The target was a CRM domain-containing protein from Acidithiobacillales.

Target sequence: MLSSKERQALKARAHPLQPVLLVGSAGLGPALMEELDRVLLHHELIKVRLPAVERELRDAMVAEILATSGAEAIARIGRILILYRPRPPEPGTLASAATPVPARKVAARRTRH

Starting minibinder sequence: SLYERILRKFGEYAYMAFLMEDLLEAIAEGDDEEARDVFEYIKIQAKINPKYREFYDRNREEFERAYYDYVRRRRAQ

Folding the sequences together gives this model.
């Protein structure tokens, strides 16, 4: 689906983005995958920060993220994974009903309660 | 870790600190291609965002020493 030119354009579009999701060393739970789905529906192109774990485990996490989210990996730079999942082109549906998840970015900045 | 404390202190500069951590990890692992890719991405970020450029300039010696010392060591091998 995505050509090399399209992937380069998406990579360039991602440059000013900050990671919107931090994956912990505990890995991929249902809550994280649900949040990932929400942010992809809202933004389509995002950065996620992968955990400081062994490379092989990190690679397995990436494979699981791609398989379960249906997103395409645009680039991987250190522990930053750039994901793209276009919204369905549906004029008659509520495909854009994804809720923005600003709380994840705020929670990443917030002090411990 | 020291880097987690730095991220908490810098807030909006946290992304550049993440990339510095990634650079140091690639260097520690001896992964030449990843170290190059991360360092080049740090420079891209510094070009496109004035706050990232400010952070890079304030810490230029640390960023450049980390990478160029590594490159020098690898070339000597």
């Amino acid at each position: 689906m995505l050509s090399s030119k399209e992937r380069q354009a998406l990579k360039a579009r991602a440059h000013p983005l900050q990671p919107v999701l931090l994956v912990g060393s505990a890995g991929l739970g249902p809550a994280l995958m649900e949040e990932l789905d929400r942010v992809l529906l809202h933004h389509e192109l995002i950065k996620v920060r992968l955990p400081a774990v062994e490379r092989e485990l990190r690679d397995a996490m990436v494979a699981e993220i791609l398989a379960t989210s249906g997103a395409e990996a645009i680039a991987r730079i250190g522990r930053i994974l750039i994901l793209y999942r276009p919204r369905p082109p549906e004029p008659g549906t509520l495909a854009s009903a994804a809720t923005p998840v600003p709380a994840r970015k705020v929670a990443a900045r917030r002090t411990r309660h | 870790s020291l880097y987690e404390r730095i991220l908490r202190k810098f807030g909006e500069y946290a992304y550049m600190a993440f990339l510095m951590e990634d650079l140091l990890e690639a260097i520690a692992e001896g992964d030449d291609e990843e170290a190059r890719d991360v360092f080049e991405y740090i420079k891209i970020q510094a070009k496109i965002n004035p706050k990232y450029r400010e952070f890079y300039d304030r810490n230029r010696e640390e960023f450049e020493r980390a990478y160029y010392d590594y490159v020098r060591r690898r070339r000597a091998q």

Nothing here was measured; all structures and outcomes are computed predictions.

The first mutant changed Asp22 to Glu in the binder's second helix, and predicted affinity fell sharply. The aspartate had formed salt bridges with target Arg49 and Arg79, rested against the Gly78–Arg79 loop and hydrogen-bonded to the Arg79 backbone. With glutamate, the binder could not be placed reliably. Since the charge was unchanged, the extra methylene probably pushed the carboxylate out of position.

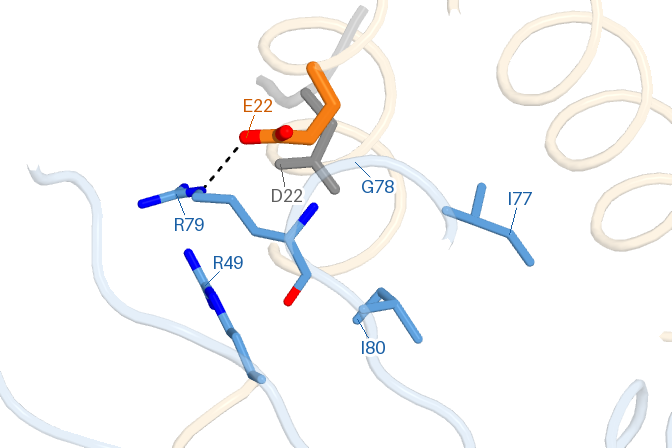
Asp22 to Glu, with the old side chain in gray, the new one in orange, and target residues including Arg49, Gly78 and Arg79 in blue. Dashes in these pictures mark polar contacts in a single prediction; the text follows the consensus of the predictions, so the two can differ.

Val38 to Asn, in the third helix, ranked far worse than the starting design. Valine had made a hydrophobic contact with Ile77 on a target strand, and the mutant had no dependable binding mode. A polar amide was presumably a poor partner for that hydrocarbon surface.

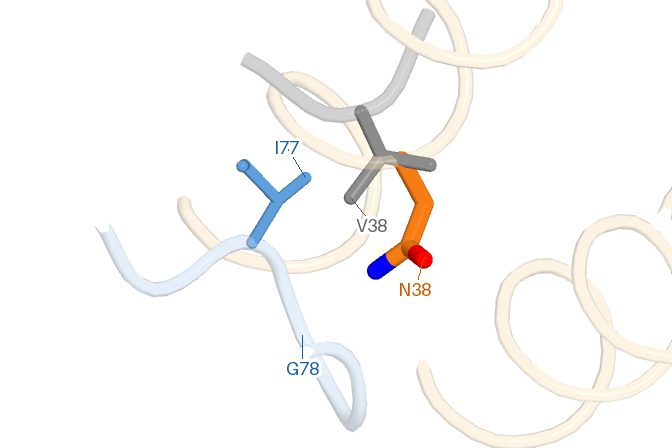
Val38 to Asn beside target Ile77 and Gly78.

Asp31 to Phe, in a binder loop, left predicted affinity about level. A salt bridge to target Arg55 gave way to packing against the same residue. Aromatic rings can associate with arginine, so one contact may have compensated for the other, or neither mattered much. The starting design remained the running best.

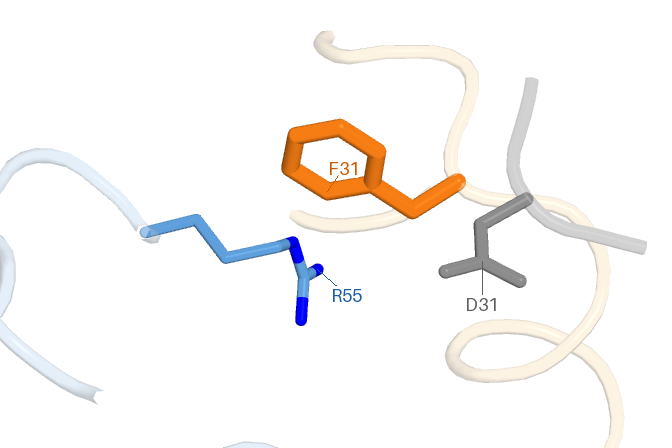
Asp31 to Phe beside target Arg55.

With Tyr15 to Ser in the second helix, the binder underperformed in silico. Tyrosine had lain against target Pro19 and Ile80 and hydrogen-bonded to Lys47. Serine kept a hydroxyl but was probably too small to span this patch, and the modelled complex became uncertain.

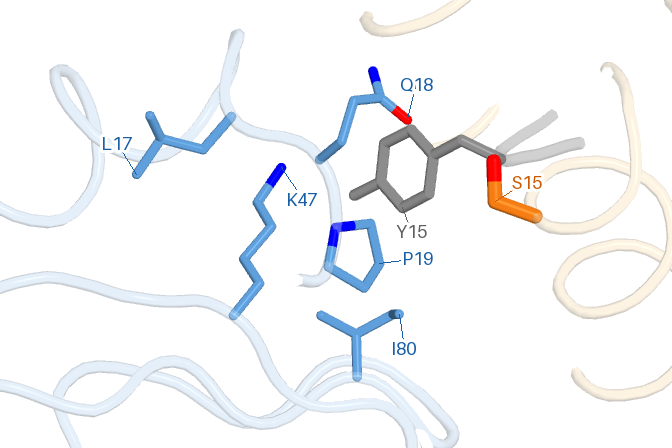
Tyr15 to Ser near target Pro19, Lys47 and Ile80.

The calculation strongly disfavored Gln45 to Tyr in the third helix. Glutamine had hydrogen-bonded to the backbone of target His15, whereas the mutant found no convincing placement. A bulky, rigid ring may have been unable to approach the main chain as the flexible amide did.

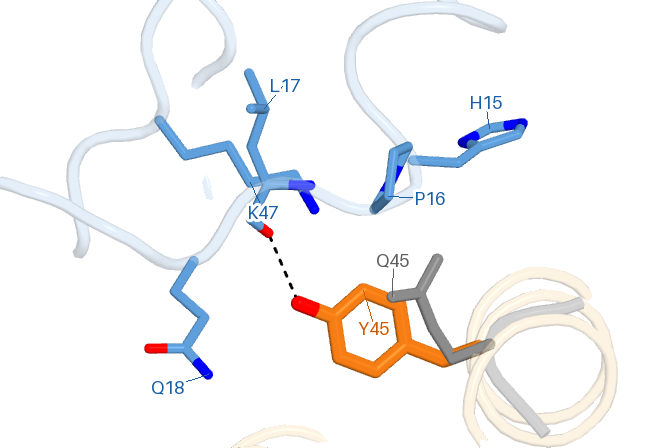
Gln45 to Tyr near target His15, Pro16 and Gln18.

Leu19 to Tyr, in the second helix, was expected to hurt considerably. Leucine had only grazed target Ile80, yet tyrosine left the binding geometry unresolved. The light original contact explained little, although the larger ring may have crowded the interface or the binder's own helices.

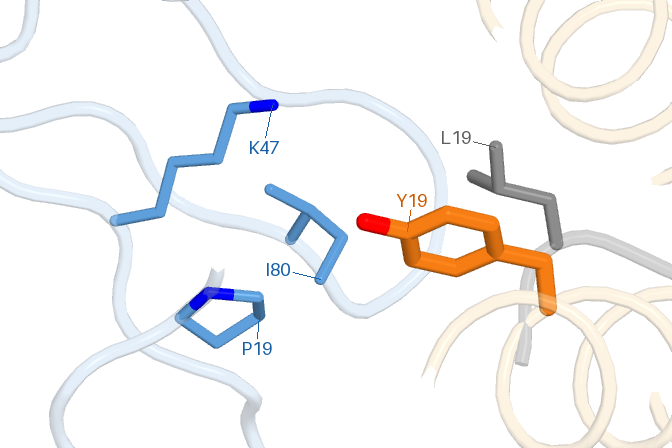
Leu19 to Tyr near target Pro19, Lys47 and Ile80.

Glu34 to Asn, in the third helix, outperformed the starting design in silico. Glutamate had simply leaned on target Gly78, while the shorter amide hydrogen-bonded to its backbone, which glycine leaves accessible. Binder Glu25 and Glu29 gained salt bridges to target Arg79 and Arg58 respectively, although binder Tyr15 lost contact with target Ile80. A closer polar fit around the target loop plausibly explained the gain, and this mutant became the running best.

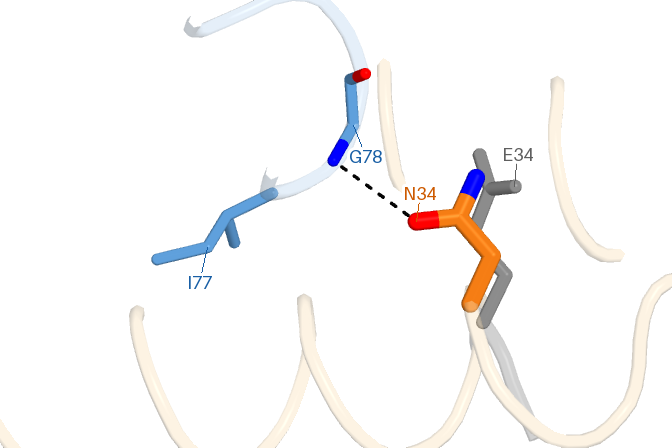
Glu34 to Asn beside target Ile77 and Gly78.

One mutant combined Glu25 to Asp and Glu29 to Arg in the second helix with Val38 to Ile and Tyr41 to Arg in the third. It ranked far worse than the running best and yielded no trustworthy complex. The glutamates had paired with target Arg58, and Glu25 also with target Arg79. Binder Val38 and Tyr41 had covered target Ile77, with the tyrosine also hydrogen-bonding to target Lys47. The new arginines may have been repelled by this basic surface, but no single substitution could be blamed.

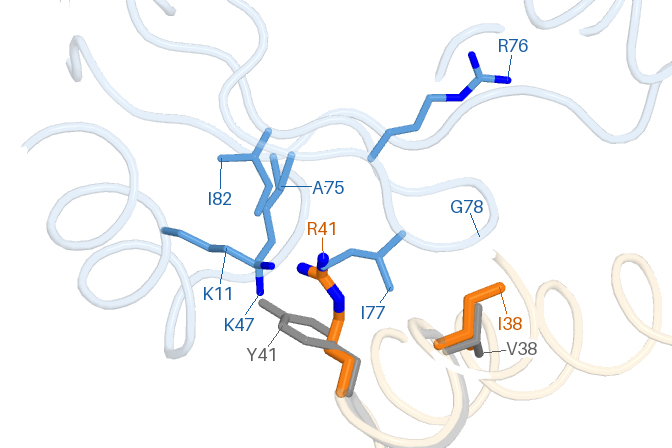
Tyr41 to Arg and Val38 to Ile, overlaid on the earlier design's pose, near target Lys47, Arg76 and Ile77.

Tyr3 to Lys, in the first helix, caused a steep fall in predicted affinity. The ring had packed against target Val20, whereas lysine found no lasting partner. Binder Tyr41 also shifted its packing from target Lys47 to His15. Lost nonpolar contact and added positive charge may both have contributed.

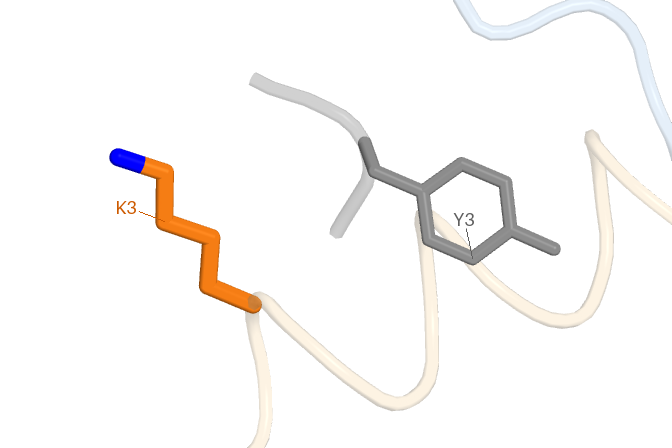
Tyr3 to Lys, with the old binder overlaid on the new pose and no target residue near enough to draw.

Tyr52 to Asn, in the fourth helix, underperformed by a wide margin in silico. Tyrosine had hydrogen-bonded to target Gln18, while asparagine, apparently too short, made no persistent contact. Binder Glu21 also lost its salt bridge to target Arg79, suggesting that the disturbance spread beyond the substituted site.

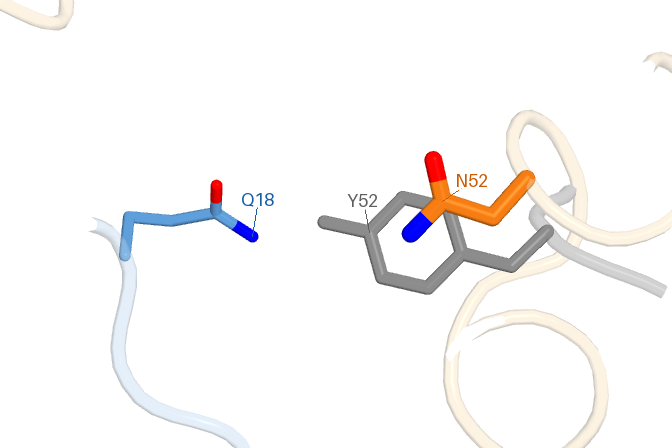
Tyr52 to Asn beside target Gln18.

After Ile6 to Trp in the first helix, the design ranked worse. Isoleucine had nestled against target Pro19 and Val20, but tryptophan did not engage the target consistently. Binder Tyr15 regained contact with target Ile80. The indole was perhaps too large to sit where the compact aliphatic group had.

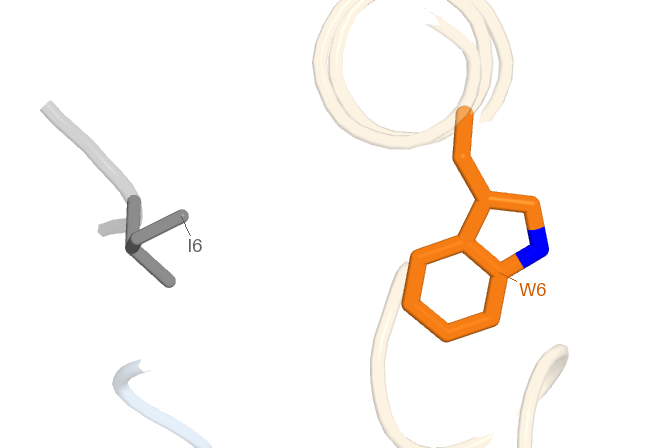
Ile6 to Trp, with the old binder overlaid on the new pose and no target residue within drawing range.

Another mutant joined Asp22 to Gln, Glu25 to Tyr and Glu29 to Asp in the second helix with Asn34 to Gly in the third, and was heavily disfavored by the calculation. The original acids had engaged target Arg49, Arg58 and Arg79, and the asparagine had bonded to the backbone of target Gly78. No reliable arrangement remained. Reduced charge complementarity was a likely cause, and glycine may have loosened the helix, but these effects could not be separated.

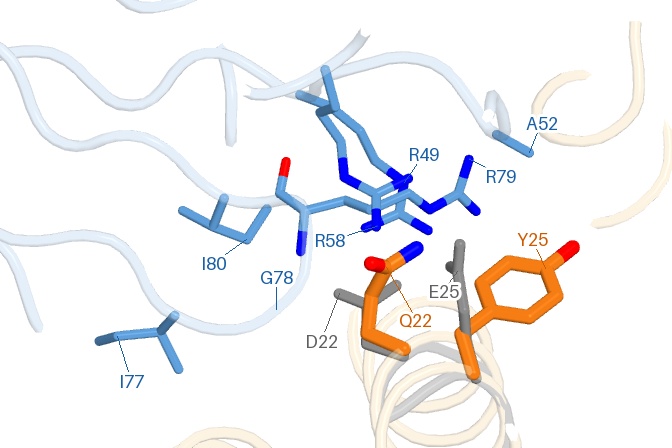
Asp22 to Gln and Glu25 to Tyr, overlaid on the earlier design's pose, near target Arg49, Arg58 and Arg79.

Tyr15 to Phe, in the second helix, ranked about the same as the running best and was not retained. Tyrosine had touched target Pro19 and hydrogen-bonded to Lys47; phenylalanine packed against target Pro19, Lys47 and Ile80. Taken with the serine result, this suggested that the ring mattered more than the hydroxyl.

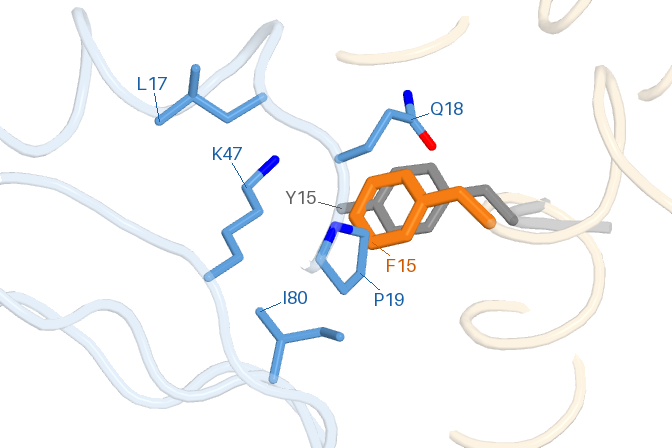
Tyr15 to Phe near target Pro19, Lys47 and Ile80.

Tyr15 to Trp, at the same site, was expected to hurt greatly. Tryptophan lacked tyrosine's hydrogen bond but reached the same target residues as phenylalanine, so its own contacts did not explain the result. Binder Tyr41 stopped packing against target Lys47, hinting that the larger ring disturbed its surroundings.

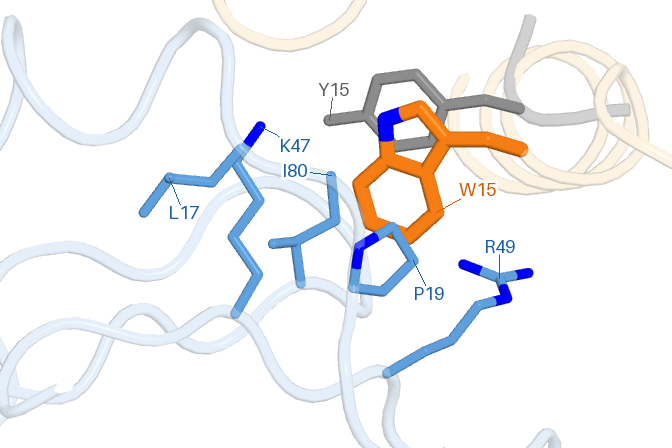
Tyr15 to Trp near target Pro19, Lys47, Arg49 and Ile80.

With Tyr41 to Glu in the third helix, predicted affinity rose. Tyrosine had hydrogen-bonded to target Lys47 and lain against it and Ile77. Glutamate kept the contact with target Ile77, formed a salt bridge with Lys47 and hydrogen-bonded to His15. Binder Tyr15 also gained packing against target Lys47 and Ile80. A carboxylate seemed to suit the lysine better than a neutral hydroxyl, and Glu41 joined Asn34 in the running best.

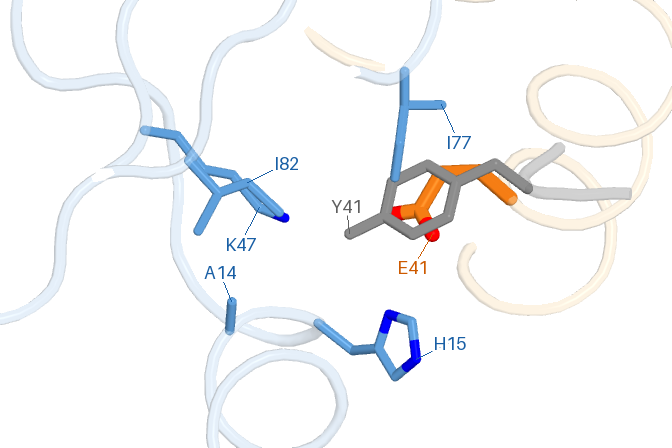
Tyr41 to Glu near target His15, Lys47 and Ile77.

Asp37 to Asn, also in the third helix, made no appreciable difference to the ranking, and the running best stood. Either side chain merely brushed target Ile77, consistent with a peripheral site where charge mattered little. Binder Ile48 lost its contact with target Pro16 at no evident cost.

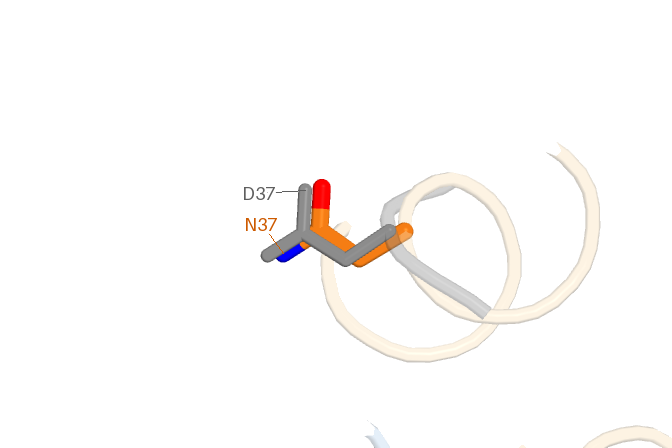
Asp37 to Asn, with no target residue near enough to draw.

A further mutant combined Tyr13 to Glu in a loop, Phe18 to Met and Met20 to Val in the second helix, and Asp37 to Asn in the third. It ranked better and became the running best. Phenylalanine had packed against target Leu22 and Arg49, whereas the more flexible methionine lay against target Pro19 and Arg49. Binder positions 13 and 20 had no sustained target contact before or after, and Asn37 only skimmed target Arg76 and Ile77. Repacking at position 18 may have helped, but the gain belonged to the whole set, of which only Asp37 to Asn had been tried alone. Binder Tyr52 lost its hydrogen bond to target Gln18, so that bond alone probably did not explain the earlier cost of Tyr52 to Asn.

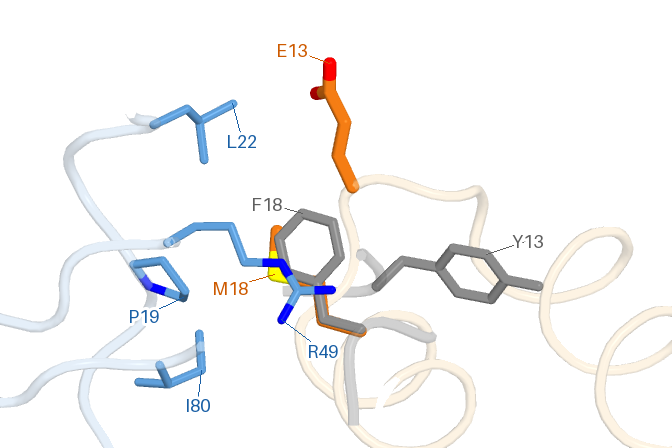
Phe18 to Met and Tyr13 to Glu, with target Pro19, Leu22, Arg49 and Ile80.

This mutant was the best design overall and ranked far better than the start. It carried Tyr13 to Glu, Phe18 to Met, Met20 to Val, Glu34 to Asn, Asp37 to Asn and Tyr41 to Glu, and its interface was predicted with confidence.

Final sequence: SLYERILRKFGEEAYMAMLVEDLLEAIAEGDDENARNVFEEIKIQAKINPKYREFYDRNREEFERAYYDYVRRRRAQ

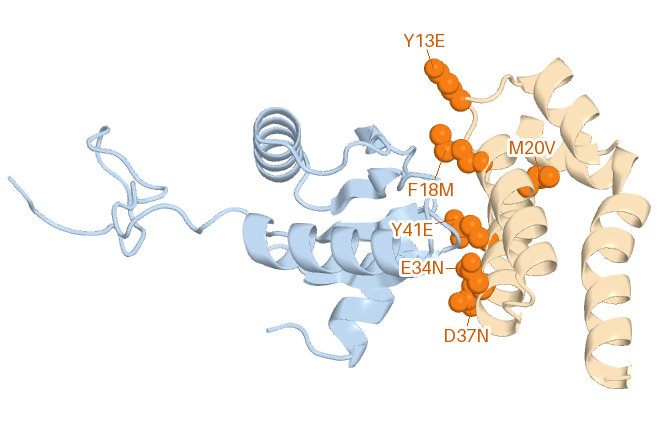
The final complex, with the target in pale blue, the binder in pale orange and side chains that differ from the start as orange spheres.

Overall, the predictions favored a binder whose second and third helices met this basic target with well-placed acids. Glu21, Asp22 and Glu25 gathered around the target's Arg49 and Arg79, with the short aspartate preferred at position 22, while Glu41 paired with target Lys47. Amides suited the target's exposed backbone, with binder Asn34 at target Gly78 and binder Gln45 at target His15. Nonpolar packing came from a six-membered aromatic ring at binder position 15 and Met18 over target Pro19, binder Val38 against target Ile77, and binder Ile44 and Ile48 against target His15. The calculation also favored keeping binder Tyr3, Ile6 and Tyr52, while positions 31 and 37 tolerated the substitutions tried. It disfavored added bulk at binder positions 6, 15, 19 and 45, loss of the ring at 15, a polar amide at 38 and, on less direct evidence, new positive charge facing the target.